# Designing a minibinder for mycothiol acetyltransferase

The target is the N-acetyltransferase domain of mycothiol acetyltransferase from Cellulomonas flavigena.

Target sequence: TSMRGALPPAVADDVRALHLTTVRHDGVPPLSEQPLLWLSDQEAPVVHVLAWHAVTGGAQELVGYAQVDVGSSTTARAELVVAPGHRRRGTGRSLLAHAAQEAASIPGRRLHVWAHGDLPAARATAAATGLVVVRELWRMAVDVT

Starting minibinder: MPLSPAEAERLREEGVRILLEHARRTGAKREYLEITVEYDRPTPRFRFTSAPPGTDILYELPD

Modelled complex:
């Protein structure tokens, strides 16, 4: 599902929990600080894409999230997270398909997607969907003795 | 187009050189640098940062 505006508080909390679980598993934050702040921001120019999985008893578990910044008319920018236990099951591909639909709501608008940490699951999804690298950020530290 | 292994190594070495020279001038004991590689532009950019080491990749979905 997708929605604009501030997420309902319980849903925003589900996204934050998904993010934190992923940080513990991967050691790398899947979402930047700004997308996390924008979960509760009514005015942010973003589309929230939510992927739910039905669990025993009919309850729903949030297993994927993408935030698509549609503030630019030329390039939509997305960040996404998929629960570690739900990777390689099509959730990432589904999130990207929705993000692409949102980008294409303006003809010719391109979709850019950040992958933090250059993780194997992200590389696999990129290969499967035909994503092309356009920028890399390398952060390094040096100790001077 | 992705950098070749040799090009990537040269860029990392340049980054280390920049960090060490800046640290010597300022007296800093630990320096942090972000290198931005743009595949649609020829020149990498260097910026001092407080962010922890790591790699981020920006992908584009082609038409």
């Amino acid at each position: 599902t997708s929605m604009r505006g501030a997420l309902p508080p319980a849903v925003a909390d589900d996204v934050r929990a998904l993010h934190l679980t992923t940080v513990r598993h991967d050691g790398v934050p899947p979402l930047s600080e700004q997308p996390l702040l924008w979960l509760s921001d009514q005015e942010a120019p973003v589309v929230h894409v939510l992927a739910w999985h039905a669990v025993t008893g009919g309850a729903q578990e949030l297993v994927g999230y993408a935030q698509v910044d549609v503030g630019s008319s030329t390039t939509a920018r997305a960040e996404l997270v998929v629960a570690p236990g739900h990777r390689r099951r099509g959730t990432g591909r589904s999130l990207l398909a929705h993000a692409a639909q949102e980008a294409a709501s303006i003809p010719g608008r391109r979709l850019h997607v950040w992958a933090h940490g250059d993780l194997p699951a992200a590389r696999a999804t990129a290969a499967a969907t035909g994503l092309v690298v356009v920028r890399e950020l390398w952060r390094m530290a040096v100790d001077v003795t | 187009m992705p950098l070749s292994p040799a090009e990537a190594e040269r860029l990392r070495e340049e980054g280390v050189r920049i960090l060490l020279e800046h640290a010597r001038r300022t007296g800093a004991k630990r320096e942090y640098l972000e290198i931005t590689v743009e595949y649609d532009r020829p020149t990498p950019r260097f910026r001092f940062t407080s962010a922890p080491p790591g790699t981020d990749i920006l992908y584009e979905l082609p038409d």

Every structure and binding outcome here is a prediction, with no measurement behind it.

## The helix and the target's last strand

The first variant, L19M in the binder's helix, is expected to be a much stronger binder than the start. Leucine touches only V142 of the target, whereas methionine lies along M140, A141 and V142. Binder I35 also gains contact with M140. The longer, flexible side chain probably fits this nonpolar stretch better. This variant becomes the reference, the best design so far, on which new mutations are made and judged.

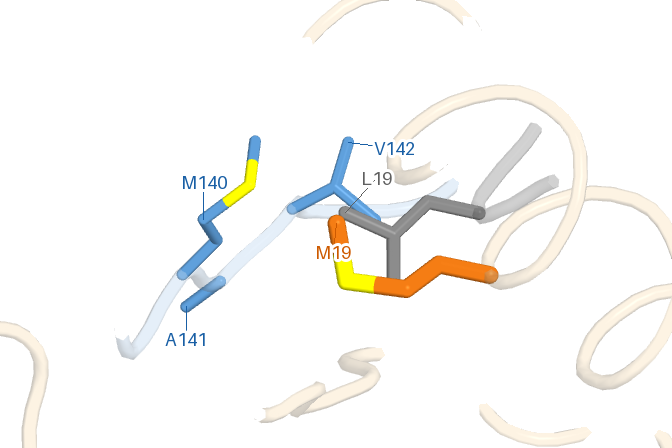
L19M beside target M140, A141 and V142, with the old side chain in gray, the new one in orange and target residues in blue. Throughout, dashed lines are the polar contacts of just the one model drawn; only those that persist from model to model count as bonds in the text.

A8R, earlier in the helix, is computed to be about neutral. Alanine only grazes target W138, while arginine rests against it and forms a salt bridge with target E136. The cost of ordering and desolvating an arginine may cancel that gain. The reference keeps A8.

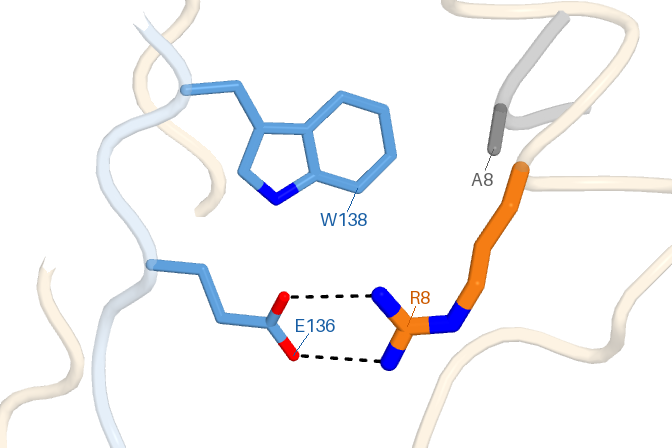
A8R with target E136 and W138.

## The strands and neighboring loops

P52E, in a binder loop, leaves predicted binding essentially unchanged and is not kept. Either residue hydrogen-bonds to target R139 through its backbone, which may be why the swap matters little.

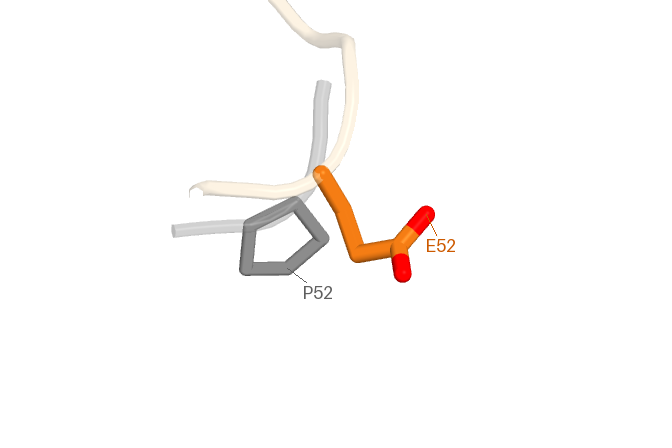
P52E, with no target residue near enough to draw.

R30I+Y59V+P62H is strongly disfavored by the calculation. No reliable bound structure emerges, so only the old contacts offer clues. Binder R30 pairs with target D143, and P62 sits at the fringe. Y59, in the binder's third strand, covers target A115, A126 and L131 through V133. Valine seems too small for that patch, though the mutations cannot be separated.

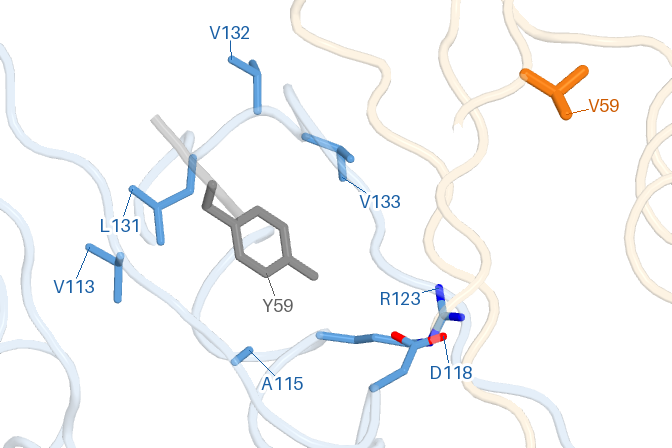
Y59V laid onto the reference pose, near target V113, A115 and L131 through V133.

L11I+K29R+V37I+A51E is predicted to stabilize the complex and becomes the reference. In the binder's first strand, I37 keeps valine's contact with target W138 and adds packing against E136. In a loop, E51 reaches target R139, which alanine hardly meets. I11 still touches W138, and R29 retains the backbone bond to target V144. Fuller packing and complementary charge may both help, but no single mutation can take the credit.

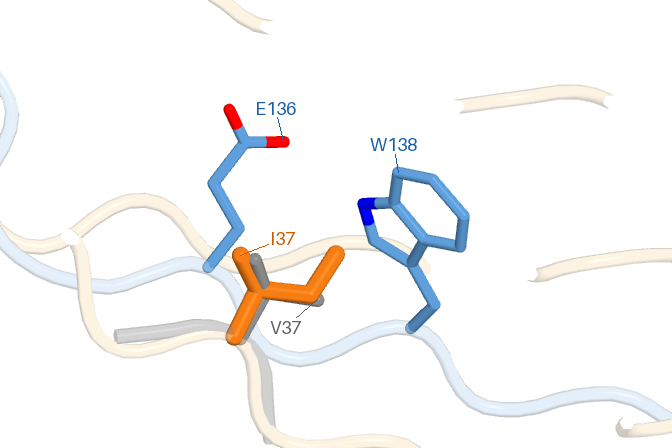
V37I with target E136 and W138.

L61F, in the binder's tail, makes no clear difference to computed binding. Leucine contacts target L111 and L131, and phenylalanine extends to L96, A100 and T129 as well, while binder E60 loses contact with target V134. The ring appears to fit without offering a net benefit, so L61 stays.

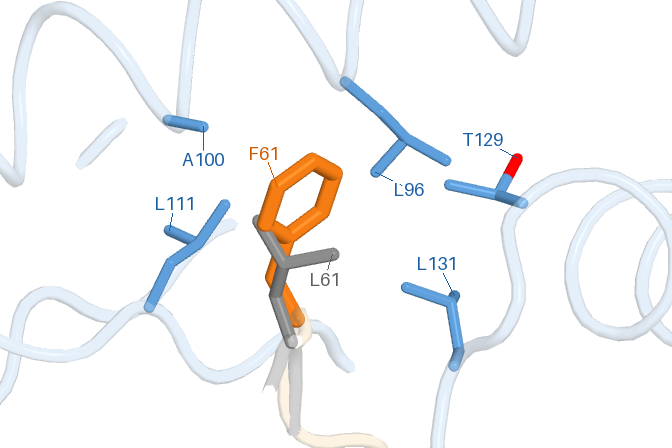
L61F among target L96, A100, L111, T129 and L131.

## Around target W138 and R135

L3R+A8L+L33H is computed to be highly unfavorable. Binder L3 leans on target W138, but arginine there finds no lasting partner, although the new L8 does reach that ring. H33 preserves the backbone bond to target M140. These modest changes do not fully explain the drop; a polar histidine might also disturb the binder's own packing.

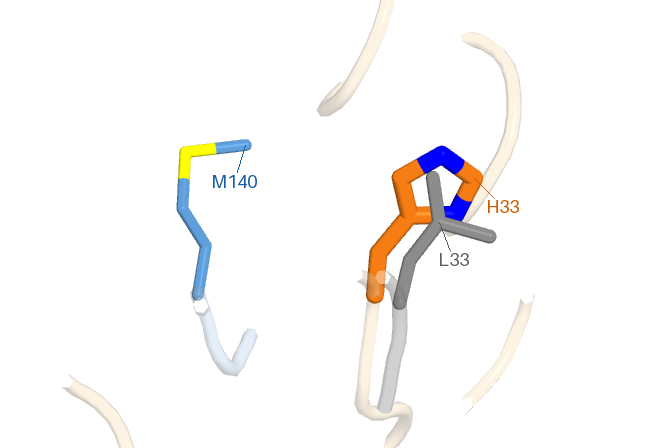
L33H next to target M140.

R12W+M19R+E38K+L58S is expected to be a far weaker binder. W12 keeps arginine's partners, but R19 gives up target M140 and A141. K38 replaces a salt bridge to target R135 with a nearby like charge, and S58 loses leucine's packing against target H112 and V134. Backbone bonds to target V142 and V144 also disappear. Repulsion and lost nonpolar contact plausibly add up.

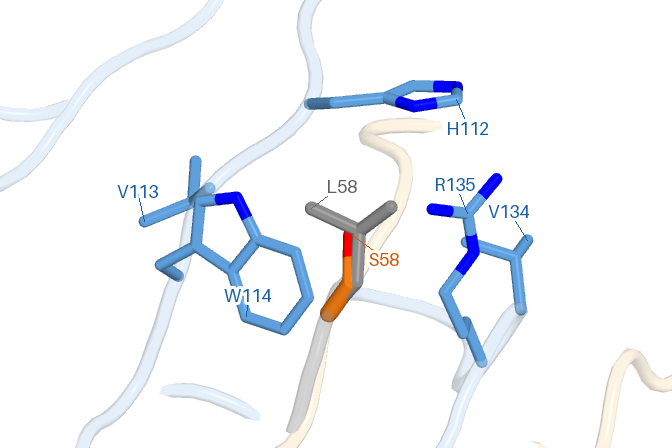
L58S with target H112, V113, W114, V134 and R135.

L3E+I11V+E31D+L61F is predicted to destabilize the complex greatly. Binder positions 3 and 11 both let go of target W138, as does the side chain of I35. D31 keeps its backbone bond to target V142, while F61 loses the one to L111. Since L61F alone is neutral, uncovering W138 is the likelier cause.

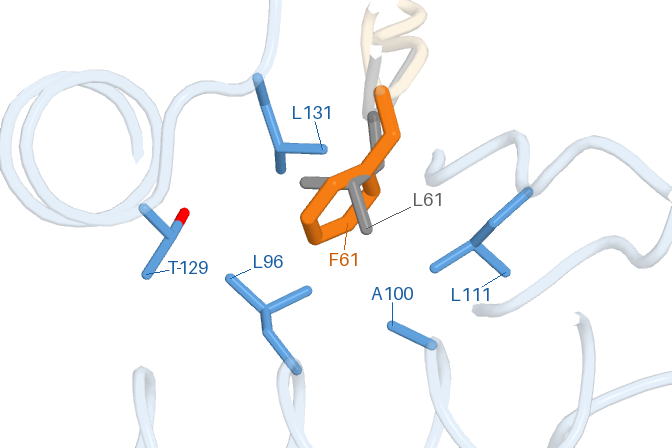
L61F with target L96, A100, L111, T129 and L131.

## The shared sheet

The calculation heavily disfavors R12I+E31V+T36I+Y59L and cannot place it on the target with confidence. In the reference, R12 covers target W138 and M140, E31 bonds to the V142 backbone, and T36 meets R135 and L137. Leucine at 59 is hydrophobic but may lack the breadth of tyrosine's ring, although any of these mutations could contribute.

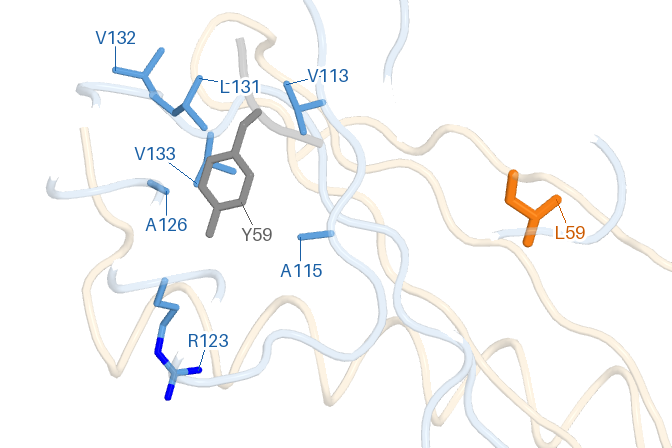
Y59L laid onto the reference pose, near target V113, A115, A126 and L131 through V133.

M19L+E31V+I37R+Y39R is also computed to be very unfavorable. Binder Y39 lies against target V133, V134 and E136 and hydrogen-bonds to E136, whereas arginine holds only V134. R37 loses packing against E136, L19 loses target A141, and binder I11 and R12 leave W138. The backbone bonds at 31, 37 and 39 survive, suggesting that strand pairing needs side-chain support.

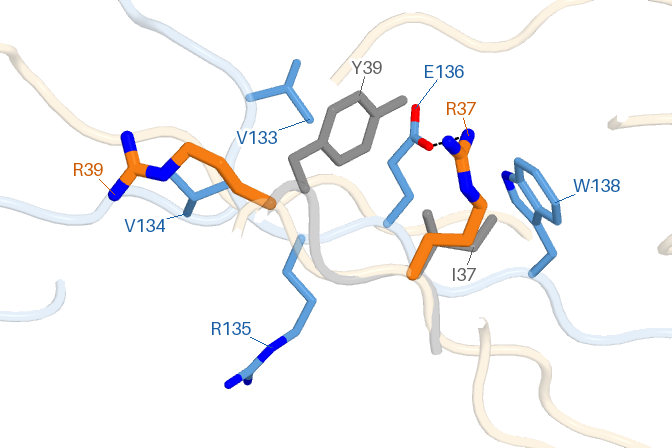
Y39R and I37R with target V133 through E136 and W138.

Much weaker binding is expected from I35Y+E38W+L58I, which yields no trustworthy pose. In the reference, I35 sits against target W138 and M140, E38 pairs with R135, and L58 spans H112, W114, V134 and R135. Crowding by the new rings, the missing charge or altered branching at 58 could each be responsible.

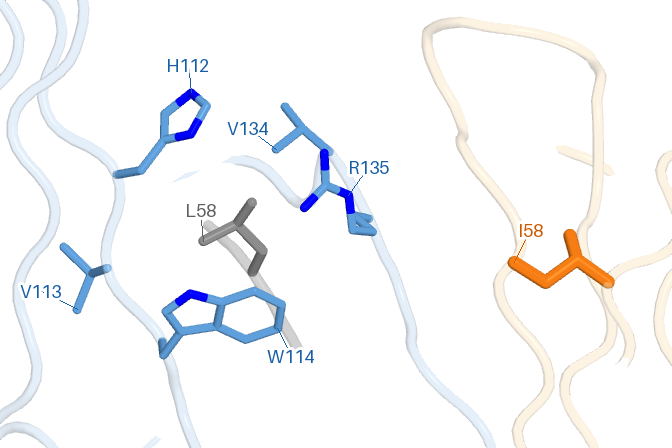
L58I laid onto the reference pose, beside target H112 through W114, V134 and R135.

I57V, in the third strand, is neither favored nor disfavored by the calculation. Valine keeps the backbone bond to target A115 and the contacts with D118, V133 and E136. Isoleucine's extra carbon seems dispensable, but the reference stays as it is.

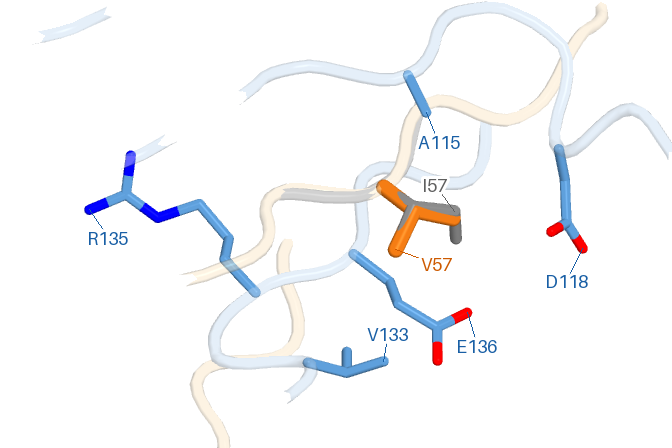
I57V with target A115, D118, V133, R135 and E136.

M19L+L33V+I37R+T55I is predicted to destabilize the complex severely. L19 retreats to target V142 alone, R37 stops packing against E136 and W138, and the side chain of binder I35 leaves W138 too. V33 keeps its backbone bond, and I55 gains a contact with W138 that apparently cannot compensate. M19L and I37R again appear together in a large loss, which casts suspicion on them.

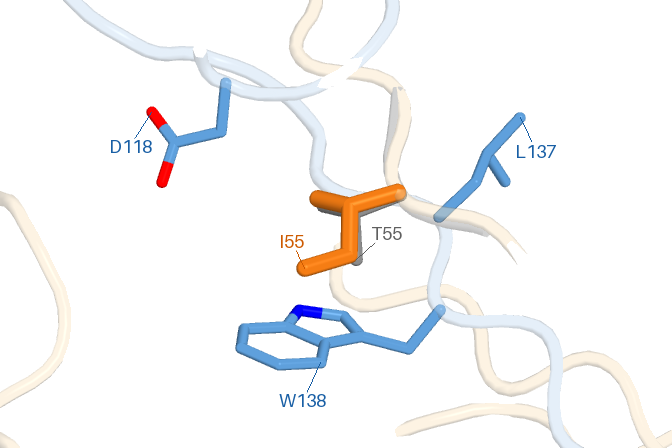
T55I near target D118, L137 and W138.

## Facing the target's arginines

E60R reverses a charge in the third strand and is computed to be roughly neutral. The salt bridge to target R110 and the hydrogen bond to H112 vanish, while arginine keeps the backbone bond to V132 and rests on V132 and V134. Those polar links may be worth little in competition with water. The mutation is not carried forward.

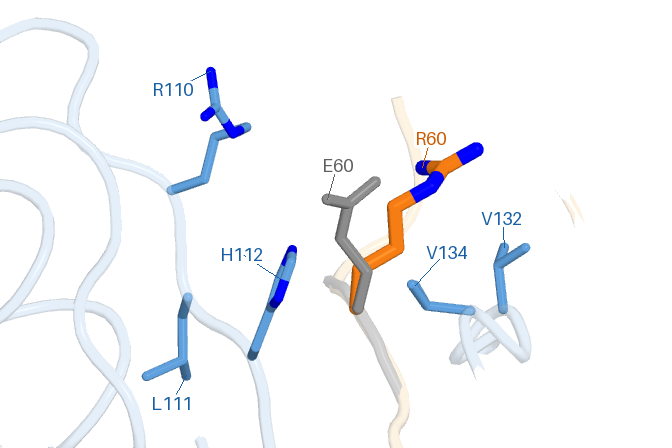
E60R with target R110, L111, H112, V132 and V134.

A8R+E34L+E38D is favored by the calculation and becomes the reference. R8 again bridges to target E136 and lies against W138. In the first strand, L34 trades a salt bridge with target R139 for nonpolar contact with L137, and the shorter D38 still pairs with R135. A8R alone was neutral on an earlier reference, so the gain may come from the strand mutations or from the combination.

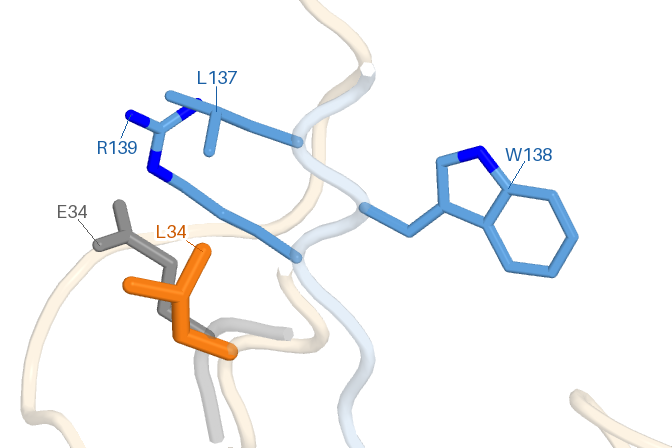
E34L beside target L137, W138 and R139.

With Y32I, predicted binding stays about level. Tyrosine rests on target A141, while isoleucine only brushes that stretch. Target R139 loses its salt bridge with binder E51 but gains contacts with T49 and P52, perhaps an even trade. The reference keeps Y32.

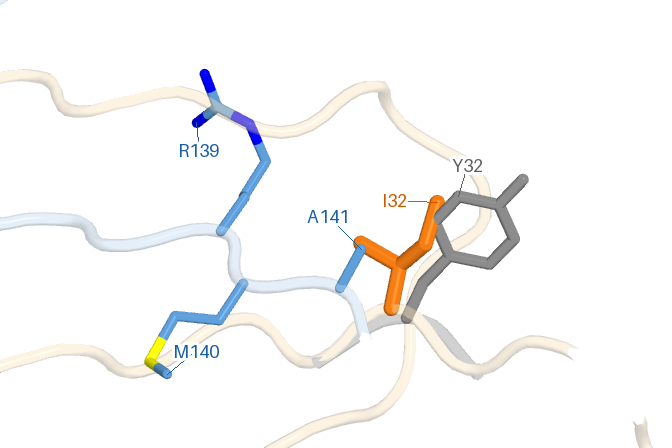
Y32I with target R139, M140 and A141.

## The third strand and the target's G117–D118 loop

T55W+I57Y+E60V is expected to be a much weaker binder. Both rings add packing against target G117, and W55 also reaches W138. However, binder R12 leaves W138, L61 detaches from target L111, and V60 loses the polar links to R110 and H112. E60R sheds those same links without penalty, so displacement by the bulky rings is a plausible explanation.

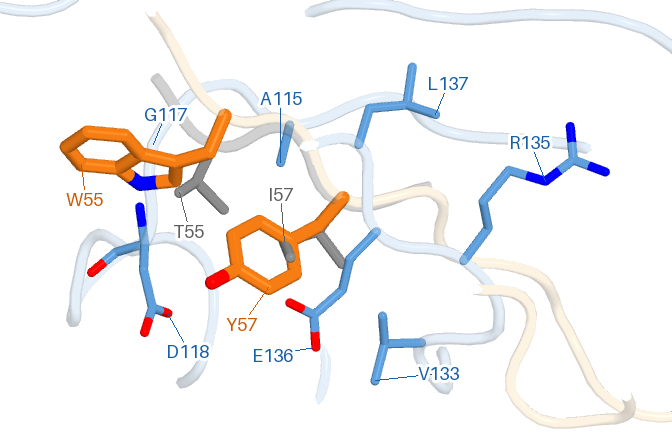
I57Y and T55W near target A115, G117, D118, V133 and E136.

A23I+I57W+L58V+Y59R is computed to be strongly unfavorable, with no dependable model of the complex. In the reference, A23 touches target V144, while binder residues 57 to 59 form backbone bonds to target strands on both sides. Reshaping that whole segment, and putting a charge on tyrosine's nonpolar patch, probably spoils the fit.

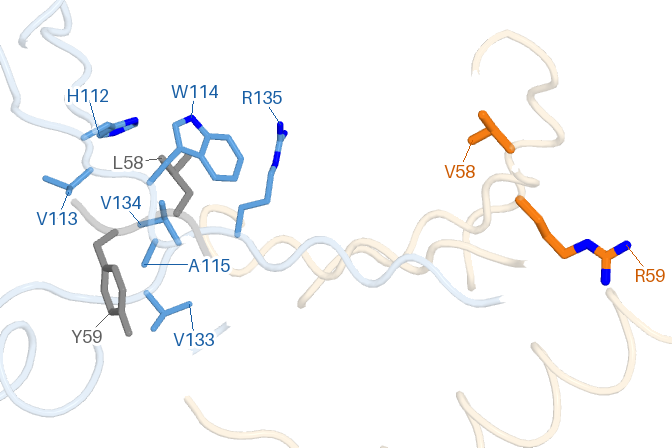
Y59R and L58V laid onto the reference pose, with target H112 through A115 and V133 through R135.

## The interface as a whole

The best design carries A8R+L11I+L19M+K29R+E34L+V37I+E38D+A51E. It is expected to be a far stronger binder than the start, and its interface is modelled with confidence.

Final sequence: MPLSPAERERIREEGVRIMLEHARRTGARREYLLITIDYDRPTPRFRFTSEPPGTDILYELPD

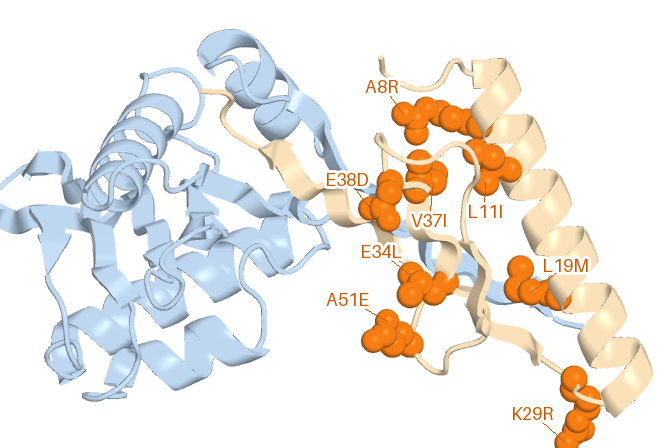
The final complex, with the target in pale blue, the binder in pale orange and side chains that differ from the start as orange spheres.

The predictions favor a binder that joins the target's sheet. Binder residues 29 to 39 pair along target V134 to V144, and the third strand slots between the target strands carrying V113 and R135. There, the favored designs have isoleucine or valine at 57, leucine at 58 and tyrosine at 59, followed by leucine or phenylalanine at 61. The case for L58 and Y59, as for Y39, rests on their contacts and on variants with several mutations.

The predictions also favor nonpolar cover over target W138, M140 and V142. Methionine at binder position 19 is the one isolated gain, and I11, I35, I37 and the long side chain of R12 extend that cover. An acidic residue at 38 suits target R135, while the salt bridges from binder positions 34 and 60 appear replaceable.

The changes to avoid, all inferred from combined mutations, are those that uncover target W138, put arginine at binder positions 19, 37, 39 or 59, set a positive charge at 38, or crowd 55 and 57 with large rings.